# Minibinder against an ECF-subfamily sigma-70 factor

The target is an RNA polymerase sigma-70 factor of the ECF subfamily from Micromonosporaceae; the sequence used may be one domain of it.

Target sequence: MPKPDLDHLATIAAAGDIGALNVLLVTVRPEVLRVCARLLPNREDAEEACQDTLLAVARGLPRFEGRSAFRTWMYRLAMNRARSAYRRSGPAGPTAGADGLADVADPRRVSVVATTRLDLIDALARLRPELAEAVALCDVLGLSYAEIAVLHHVPEGTVKSRIHQARRELRKLLTA

Starting binder: SIKEPAKISAKQYSEGEFNALLNVFLDPSDEKARKMFKKLKKTWKKDPEKAFELFLEFLKENQ

Structure prediction before any mutation:
């Protein structure tokens, strides 16, 4: 019961069952918050991103085609919403600090993350999708190899191989 | 190695992003790197800027 079949619940909710949708959102909220907290530097932004992610799930669920596990789709939404929240509170976002006025008006500050050699998000976008997703779930979001193997319907050895290859490719991209 | 990571601030990175960078650059077969990995994760929780500084110093010293 504490770990219901989220794919099944999502299918029922996607068909318009409001009760199933409510159960789904309540069930995943603690996990979504933990994920957002790993993606964002402060708790207030993580809580906001969590709320945004749950809204995105509710709004997007009718169009969720089930090509991936529901958790995989949910994590993609969480990463997207966390990136938006990061921009709001980071160097490029609506910042209100003593430095913030100059930073807010500076387009170069908006693109700083995308132009650095340590821009992990940009580097991940250059990997094959299965490699990028495996390493992001593992190293950014903190999922175990076993959890990823379940989500991706592959053996744990395949997950290990994907993550090791992804790390090697990221190393090259981040040091080139 | 990480060349010219000028103007990089830990404020631009989440804990998850930092963890991913550690896994990319710190070789788990190296005992020194494993000890540094653990130290950096603990340091990040208290002082992310210090953790990032130590990380970059370690990479420079251990290429």
């Amino acid at each position: 019961m504490p770990k219901p079949d989220l794919d099944h619940l999502a299918t029922i909710a996607a068909a318009g069952d409001i009760g199933a949708l409510n159960v789904l959102l309540v069930t995943v909220r603690p996990e979504v918050l933990r994920v957002c907290a790993r993606l964002l530097p402060n708790r207030e932004d993580a809580e906001e991103a969590c709320q945004d992610t749950l809204l995105a799930v509710a709004r997007g669920l009718p169009r969720f085609e089930g090509r991936s596990a529901f958790r995989t789709w949910m994590y993609r939404l969480a990463m997207n919403r966390a990136r938006s929240a990061y921009r709001r509170s980071g160097p490029a976002g609506p910042t209100a600090g003593a430095d913030g006025l100059a930073d807010v008006a500076d387009p170069r500050r908006v693109s700083v993350v995308a132009t650095t050699r340590l821009d992990l998000i940009d580097a991940l976008a250059r990997l094959r999708p299965e490699l990028a997703e495996a390493v992001a779930l593992c190293d950014v979001l903190g999922l175990s190899y076993a959890e990823i193997a379940v989500l991706h319907h592959v053996p744990e050895g395949t997950v290990k191989s994907r993550i090791h290859q992804a790390r090697r490719e990221l190393r090259k991209l981040l040091t080139a | 190695s990480i060349k010219e990571p000028a103007k990089i601030s830990a404020k631009q990175y989440s804990e998850g992003e930092f963890n991913a960078l550690l896994n990319v650059f710190l070789d788990p077969s190296d005992e020194k790197a494993r000890k540094m990995f653990k130290k950096l994760k603990k340091t990040w929780k208290k002082d992310p800027e210090k953790a990032f500084e130590l990380f970059l110093e370690f990479l420079k010293e251990n290429q």

Every structure here is modelled, and every verdict on binding comes from a computed score of the interface, not from a measurement.

## Trial 1: S14T

The first mutation is S14T, in the binder's loop just before helix 2. In the starting design, the S14 side chain hydrogen-bonds to the backbone of the target's R38 and L39 and sits against L39 and L40.

In the S14T variant, the predicted bond with the target is weaker than in the starting design, which remains the current lead. The binder shifts, and T14 rests on the target's L39 and Y86 without the hydrogen bonds. Threonine can form the same kind of bond, so the likely problem is its extra bulk in a tight spot.

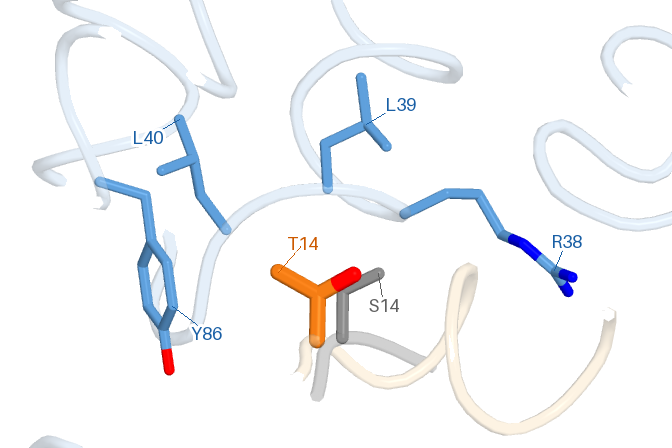
Close-up of S14T, with the old side chain in gray, the new one in orange and the target's R38, L39, L40 and Y86 in blue. Only one of the repeated predictions is pictured each time, with dashes for its possible hydrogen bonds; a bond that most other predictions lack is treated as absent in the text.

## Trial 2: G16Q

G16Q falls at the start of the binder's helix 2. G16 has no side chain, and its backbone hydrogen-bonds directly to the backbone of the target's R38.

The predicted effect of G16Q on affinity is strongly detrimental, so the starting design stays in the lead. The model no longer places the binder with any confidence, and there are no new contacts to read. A plausible reason is that glutamine's side chain needs room where the two backbones meet closely.

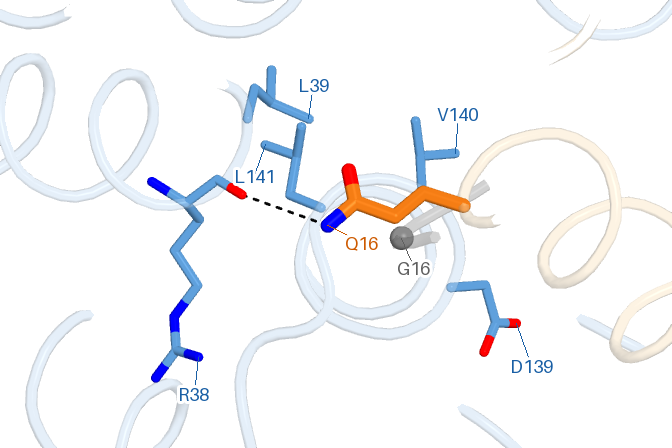
Close-up of G16Q with the target's R38, L39, D139, V140 and L141.

## Trial 3: I2L

I2L lies near the beginning of helix 1, at the edge of the binder. I2 has no steady contact with the target.

Per the model, binding after I2L moves neither up nor down relative to the current lead, and the starting design is kept. L2 does now touch the target's L118. Leucine and isoleucine are similar in size and equally greasy, so this is a mild exchange, and one extra contact at the edge seems to add little.

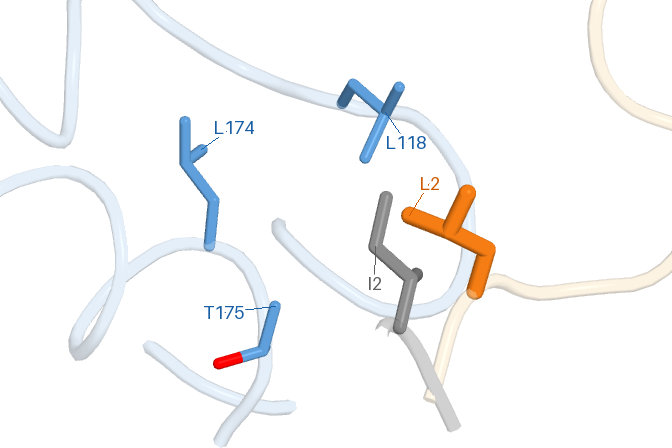
Close-up of I2L with the target's L118, L174 and T175.

## Trial 4: N19R

N19R is in helix 2, on the side facing the target. The N19 side chain hydrogen-bonds to the backbone of the target's D139.

The N19R variant is predicted to bind the target worse, so it is not carried forward. R19 keeps the hydrogen bond to the D139 backbone, and the binder's N23 gains one to D139. But the whole binder shifts, and S14 loses its hydrogen bond to R38 and its packing on L39 and L40. Arginine's greater length probably forces the shift, at a cost to the loop.

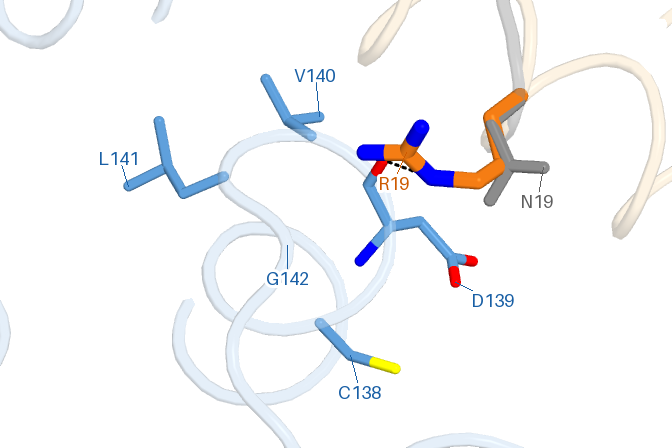
Close-up of N19R, the old binder laid onto the new pose, with the target's C138, D139, V140, L141 and G142.

## Trial 5: F25Y

F25Y is further along helix 2. F25 packs against the target's R171, L174 and T175, while its backbone hydrogen-bonds to R171.

Given F25Y, the variant is expected to fall far short of the current lead in binding the target, and the starting design holds its place. The model finds no trustworthy placement for it. The mutation adds only a hydroxyl to the ring, so the likely objection is that polar group in a snug, largely greasy contact, though the size of the drop is more than this readily explains.

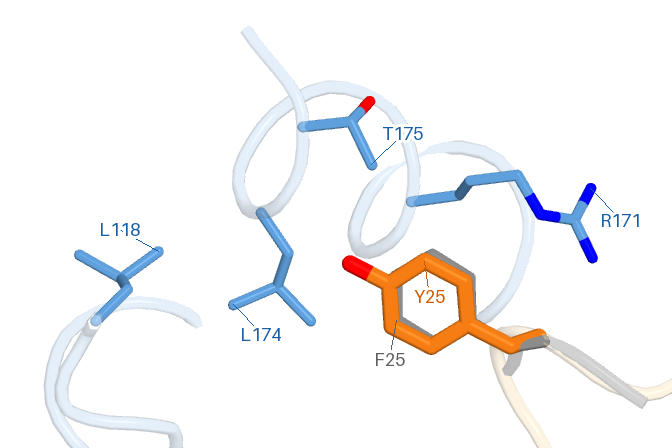
Close-up of F25Y with the target's L118, R171, L174 and T175.

## Trial 6: V24R

V24R is next to F25 in helix 2. V24 packs on the target's L170 and R171, and its backbone hydrogen-bonds to R171.

In the V24R variant, the predicted bond with the target is much weaker than in the current lead, which is still the starting design. Confidence in the binding pose is lost. Arginine puts a long, positively charged side chain close to the target's own R167 and R171, so like charges probably repel where a small greasy residue fits.

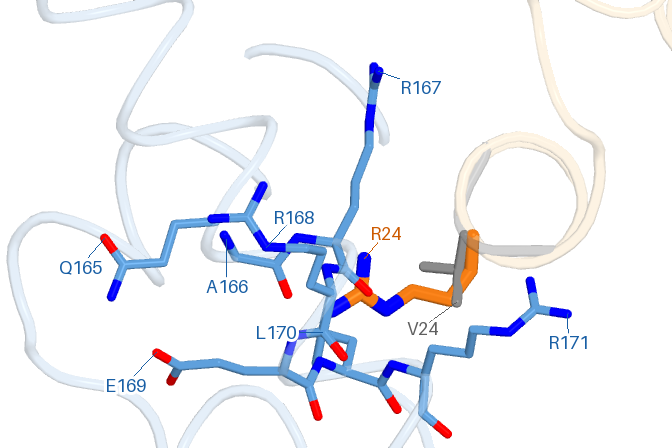
Close-up of V24R, the variant laid onto the earlier design's pose, with the target's Q165, A166, R167, R168, E169, L170 and R171.

## Trial 7: K3R

K3R is near the start of helix 1. K3 makes no steady contact with the target.

No effect on affinity is expected from K3R, and the starting design remains the lead. R3 makes no steady contact either. The positive charge is kept at a position away from the interface, which fits the flat result.

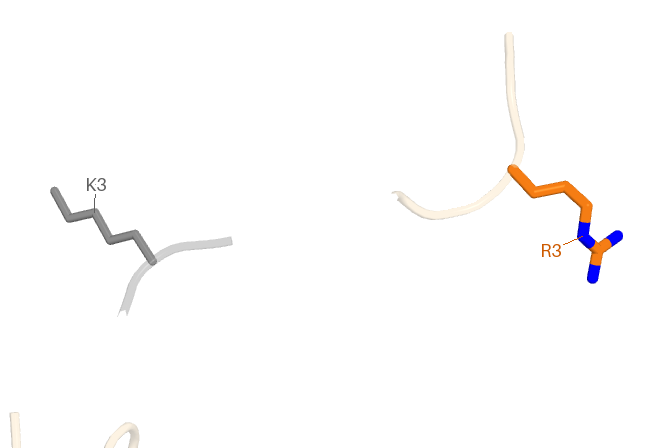
Close-up of K3R, the old binder laid onto the new pose, with no target residue close enough to be drawn.

## Trial 8: E17F

E17F is in the first turn of helix 2. E17 rests on a single target residue, L120, which offers nothing to pair with its negative charge.

Per the model, binding after E17F moves upward relative to the current lead. The variant becomes the new lead, and F17 is carried forward. The binder shifts, and F17 settles among the target's L39, Y86, L120, I121 and V140. The binder's L21 also gains contact with T116, while Y13 loses its hydrogen bond to the L118 backbone. The likely gain is a large aromatic ring in a greasy pocket where a charge was poorly matched.

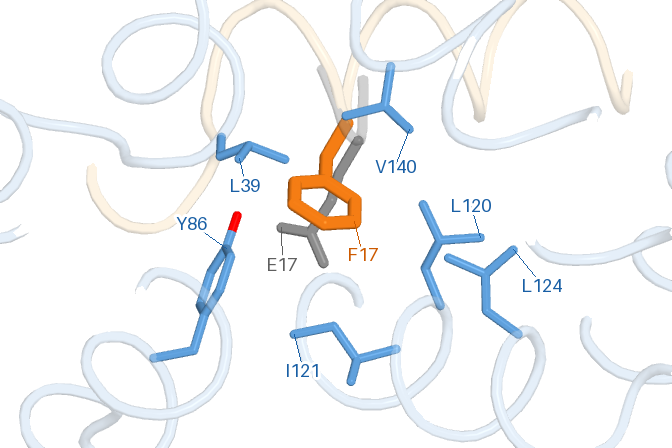
Close-up of E17F with the target's L39, Y86, L120, I121, L124 and V140.

## Trial 9: Q12P, N19L and V24A

Three mutations are made together on the F17 lead: Q12P at the end of helix 1, and N19L and V24A in helix 2. The backbone of Q12 hydrogen-bonds to the target's R117, the N19 side chain bonds to the backbone of D139, and V24 packs on L170 and R171 with a backbone hydrogen bond to R171.

The triple variant is predicted to bind the target far worse, so the lead is unchanged. No reliable pose remains. Proline cannot offer a backbone N–H, leucine cannot hydrogen-bond through its side chain, and alanine fills less space than valine. Any of these could hurt, and the trial cannot say which does.

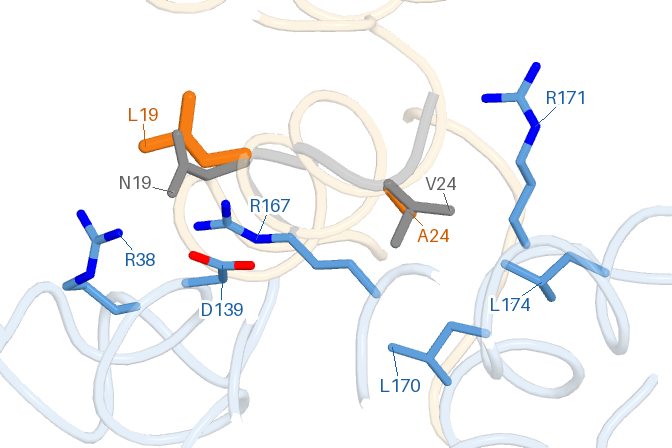
Close-up of V24A and N19L, the variant laid onto the earlier design's pose, with the target's R38, D139, R167, L170, R171 and L174.

## Trial 10: S14D

S14D returns to the loop before helix 2. In the current lead, the S14 side chain hydrogen-bonds to the backbone of the target's R38 and packs on L39 and L40.

Given S14D, the variant is expected to fall far short of the current lead in binding the target, and S14 is kept. The modelled pose is no longer dependable. R38 might seem a welcome partner for a negative charge, but aspartate would also have to sit against two leucines, which probably suits a small neutral serine better.

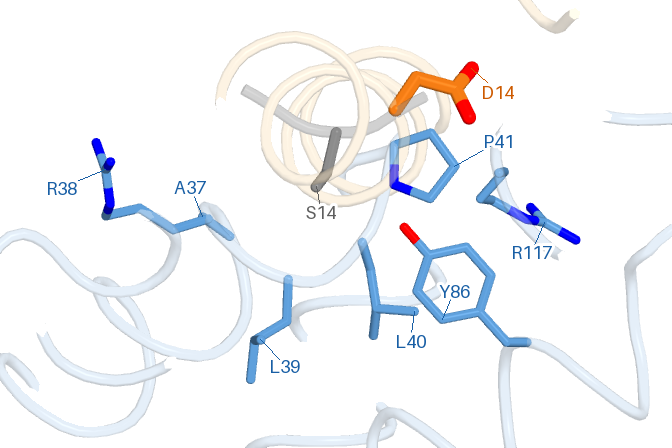
Close-up of S14D, the variant laid onto the earlier design's pose, with the target's A37, R38, L39, L40, P41, Y86 and R117.

## Trial 11: G16D

G16D tests a second side chain at the start of helix 2. As before, G16 meets the target's R38 backbone to backbone.

In the G16D variant, the predicted bond with the target is much weaker than in the current lead, which stays as it is. Again the model cannot settle on a pose. Aspartate is shorter than the glutamine of trial 2 and carries a charge, yet it fares no better, which suggests that any sizeable side chain is hard to fit here.

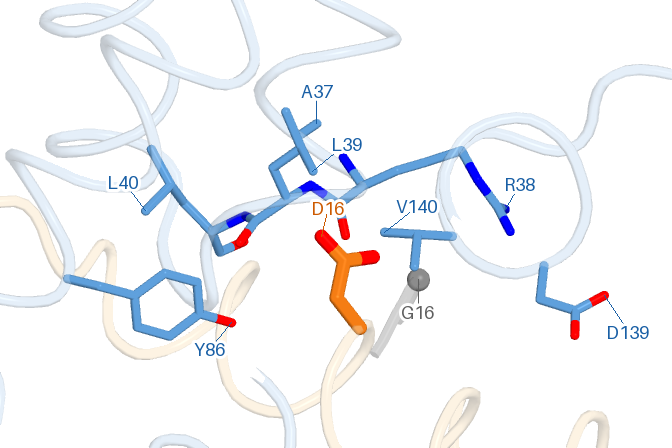
Close-up of G16D, the variant laid onto the earlier design's pose, with the target's A37, R38, L39, L40, Y86, D139 and V140.

## Trial 12: I8L, Y13E and F17A

This trial combines I8L in helix 1, Y13E in the loop and F17A in helix 2. I8 packs on the target's A114. Y13 packs on R117, and its side chain hydrogen-bonds to the R117 backbone. F17 fills the pocket formed by L39, Y86, L120, I121 and V140.

The predicted effect of the three mutations on affinity is strongly detrimental, and none is kept. The pose becomes unreliable. Losing two aromatic rings at once probably strips out much of the packing, but the shares of Y13E, F17A and I8L cannot be separated.

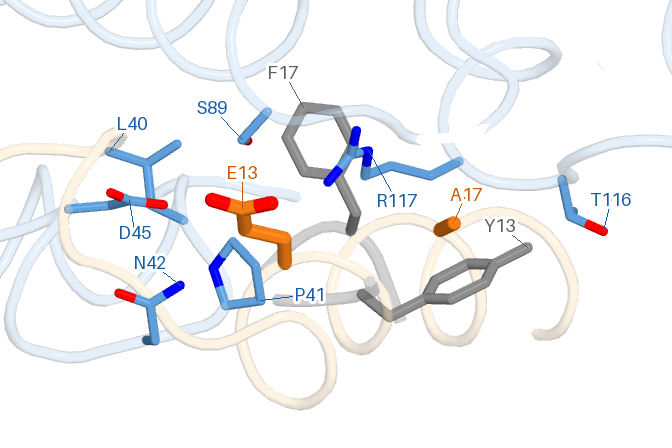
Close-up of Y13E and F17A, the variant laid onto the earlier design's pose, with the target's L40, P41, N42, D45, S89, T116 and R117.

## Trial 13: A20L

A20L is in helix 2, one turn before V24. A20 touches only the target's D139.

Per the model, binding after A20L moves upward relative to the current lead. The new lead carries F17 and L20. The binder shifts, and L20 reaches L120, L124, D139, V140 and L170 on the target. V24 gains contact with R167, while L21 loses T116. The larger greasy side chain probably fills space that alanine leaves open.

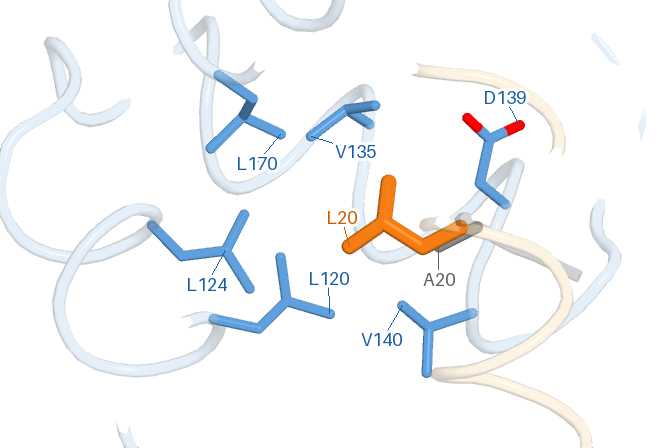
Close-up of A20L with the target's L120, L124, V135, D139, V140 and L170.

## Trial 14: P5R

P5R is in helix 1, at the margin of the interface. P5 has no steady contact with the target.

The P5R variant is predicted to bind the target better and becomes the current lead, with R5, F17 and L20. R5 now packs on the target's V113, but L21 loses L120 and V24 loses R167. With one contact gained and two lost, the contacts do not explain the improvement.

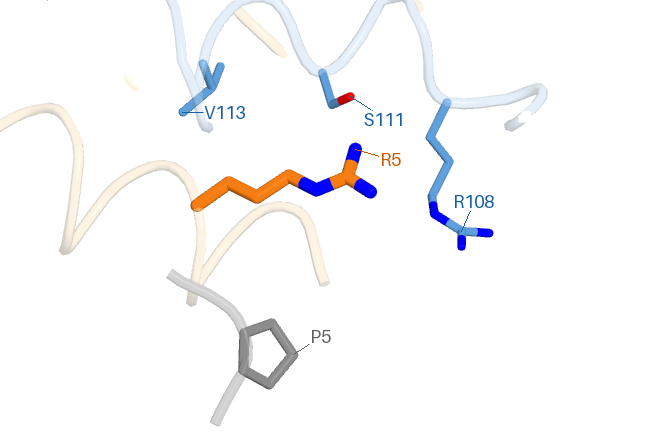
Close-up of P5R, the old binder laid onto the new pose, with the target's R108, S111 and V113.

## Trial 15: S9A, Q12Y and L56Y

Three mutations are combined: S9A and Q12Y in helix 1, and L56Y in helix 4. S9 grazes the target's V113 and A114, L56 grazes V113, and Q12 packs on R117 with a backbone hydrogen bond to the same residue.

Given these mutations, the variant is expected to equal the current lead in binding the target, so the lead does not change. Y12 now packs on P91, and its backbone bonds to Y86. A9 and Y56 have no steady contact. F17 touches Y86 and L21 touches L120 once more. Gains and losses may roughly cancel, but the combination hides what each mutation does.

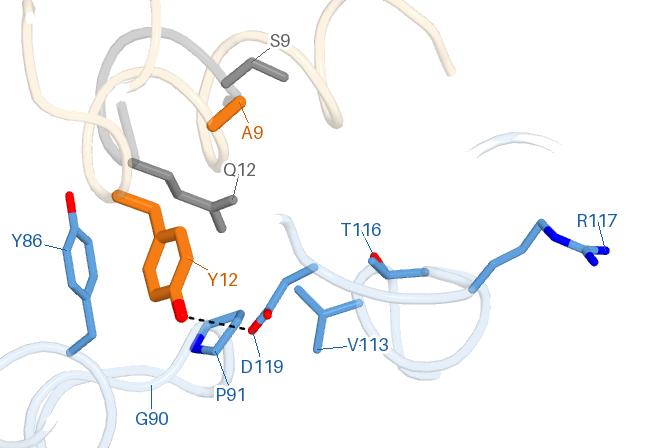
Close-up of Q12Y and S9A with the target's Y86, G90, P91, V113, T116, R117 and D119.

## Trial 16: Q12Y

Q12Y is now made alone. Q12 starts from the same contacts with the target's R117: packing and a backbone hydrogen bond.

In the Q12Y variant, the predicted bond with the target is as strong as in the current lead, which is retained. Y12 still packs on R117 but loses the backbone hydrogen bond, and R5 no longer touches V113. The aromatic ring finds no new partner here, which may be why it brings no gain.

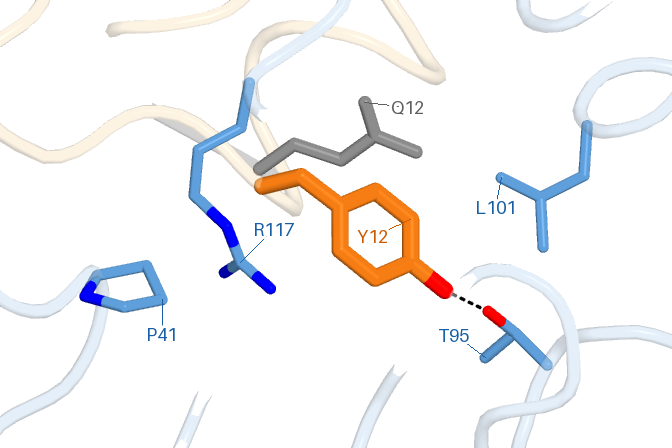
Close-up of Q12Y with the target's P41, T95, L101 and R117.

## Trial 17: R5E

R5E reverses the charge at position 5 in helix 1. R5 packs on the target's V113.

No effect on affinity is expected from R5E, and R5 stays in the lead. E5 hydrogen-bonds to the target's S111 instead, while Q12 loses its backbone bond to R117. Since either charge serves equally well, the advantage over P5 probably does not depend on a positive charge.

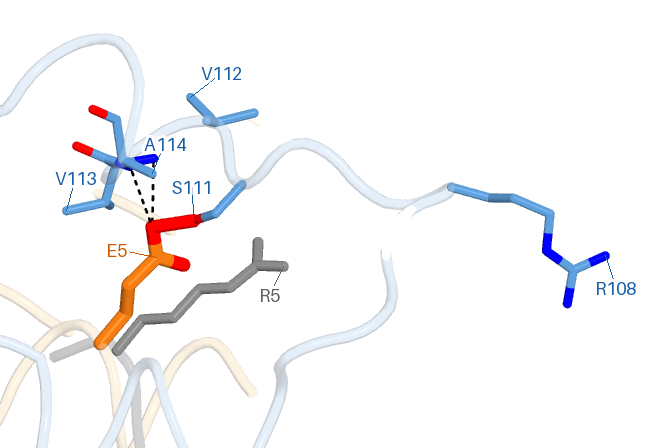
Close-up of R5E with the target's R108, S111, V112, V113 and A114.

## Trial 18: K11E, Q12Y and L56Y

This trial joins K11E and Q12Y in helix 1 with L56Y in helix 4. K11 grazes the target's P41, Q12 packs on and bonds to R117 as before, and L56 grazes V113.

Per the model, binding after the three mutations moves upward relative to the current lead. All three are carried forward, joining R5, F17 and L20. Y12 packs on the target's Y86, R108 and V110; its side chain hydrogen-bonds to D119 and to the R108 backbone, and its own backbone bonds to Y86. Y56 packs on V112, while E11 still only grazes P41. F17 regains Y86, L21 regains L120 and V24 regains R167, though R5 loses V113. Tyrosine can both pack and hydrogen-bond, which fits the new contacts at 12, but Q12Y alone gives no gain, so the credit belongs to the set.

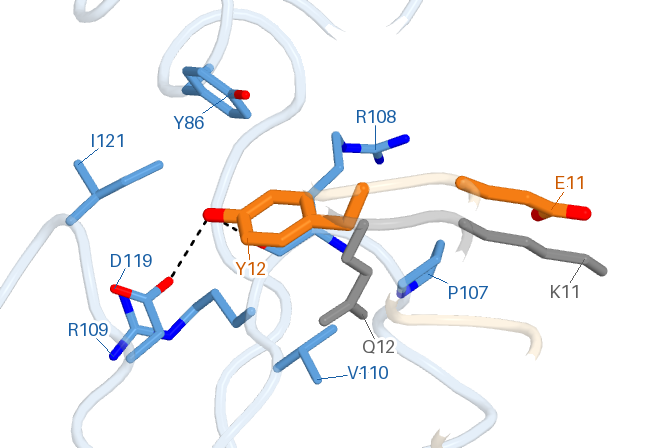
Close-up of Q12Y and K11E with the target's Y86, P107, R108, R109, V110, D119 and I121.

## Trial 19: L21R

L21R is in helix 2, beside L20. L21 packs on the target's V112 and L120.

The L21R variant is predicted to bind the target far worse, so L21 stays. The binder shifts, and R21 only brushes L120 and L174. Y12 gains P91 but loses Y86, Y13 gains T116, and V24 loses R167. A charged side chain probably makes a poor substitute for leucine against greasy neighbors.

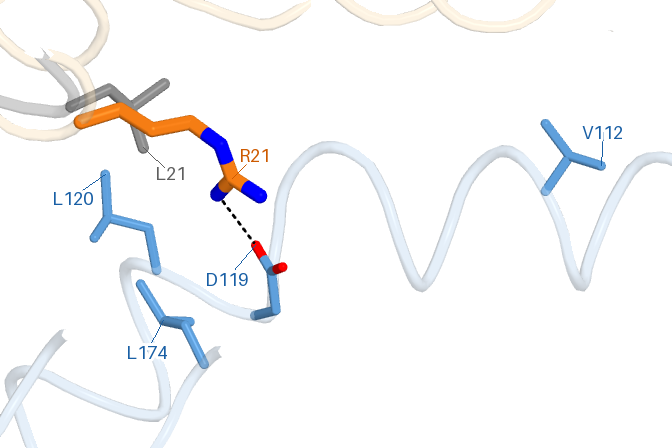
Close-up of L21R with the target's V112, D119, L120 and L174.

## Final design

The overall best is the lead from trial 18, which carries P5R, K11E, Q12Y, E17F, A20L and L56Y. It is predicted to bind far better than the starting design, with a confidently modelled interface.

Final binder: SIKERAKISAEYYSEGFFNLLLNVFLDPSDEKARKMFKKLKKTWKKDPEKAFELFYEFLKENQ

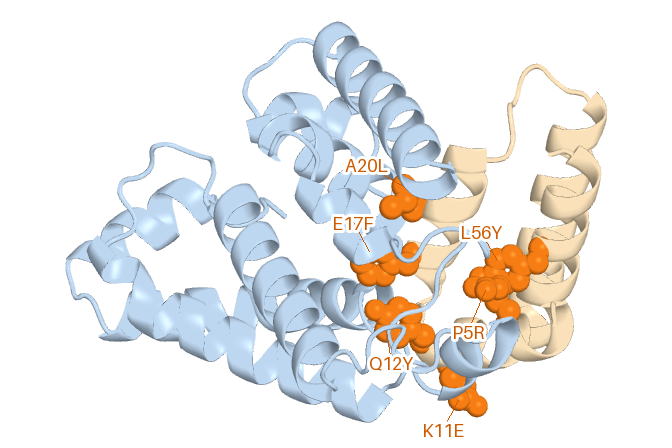
The whole final complex, with the target in pale blue, the binder in pale orange and the side chains that differ from the start as orange spheres.

## What this target wants from a binder

The predictions favor a binder whose helix 2 lays a greasy face on the target's L39, Y86, L120, L124, V140 and L170. Position 17 wants a large aromatic residue: phenylalanine beats glutamate there. Position 20 wants leucine rather than alanine. Position 21 should stay greasy, since arginine costs a great deal.

At the far end of the helix, position 24 suits valine beside the target's R167 and R171, and a positive charge there is best avoided. Position 25 suits phenylalanine, and even the added hydroxyl of tyrosine is predicted to be costly.

The turn into helix 2 needs small residues. Position 14 favors serine, which can bond to the backbone at R38 and L39; both threonine and aspartate do worse. Position 16 favors glycine, as both side chains tried there are strongly disfavored. At position 19, asparagine outperforms arginine, even though arginine keeps the bond to D139.

Helix 1 is more forgiving. Positions 2 and 3 accept close relatives without effect. At position 5, arginine improves on proline and glutamate matches arginine, for reasons the contacts leave unclear. Tyrosine at position 12 is neutral alone and helps only in the set with K11E and L56Y, so the share of each remains open. The losses in the two failed triple sets, including those with Q12P and Y13E, cannot be pinned on any single mutation.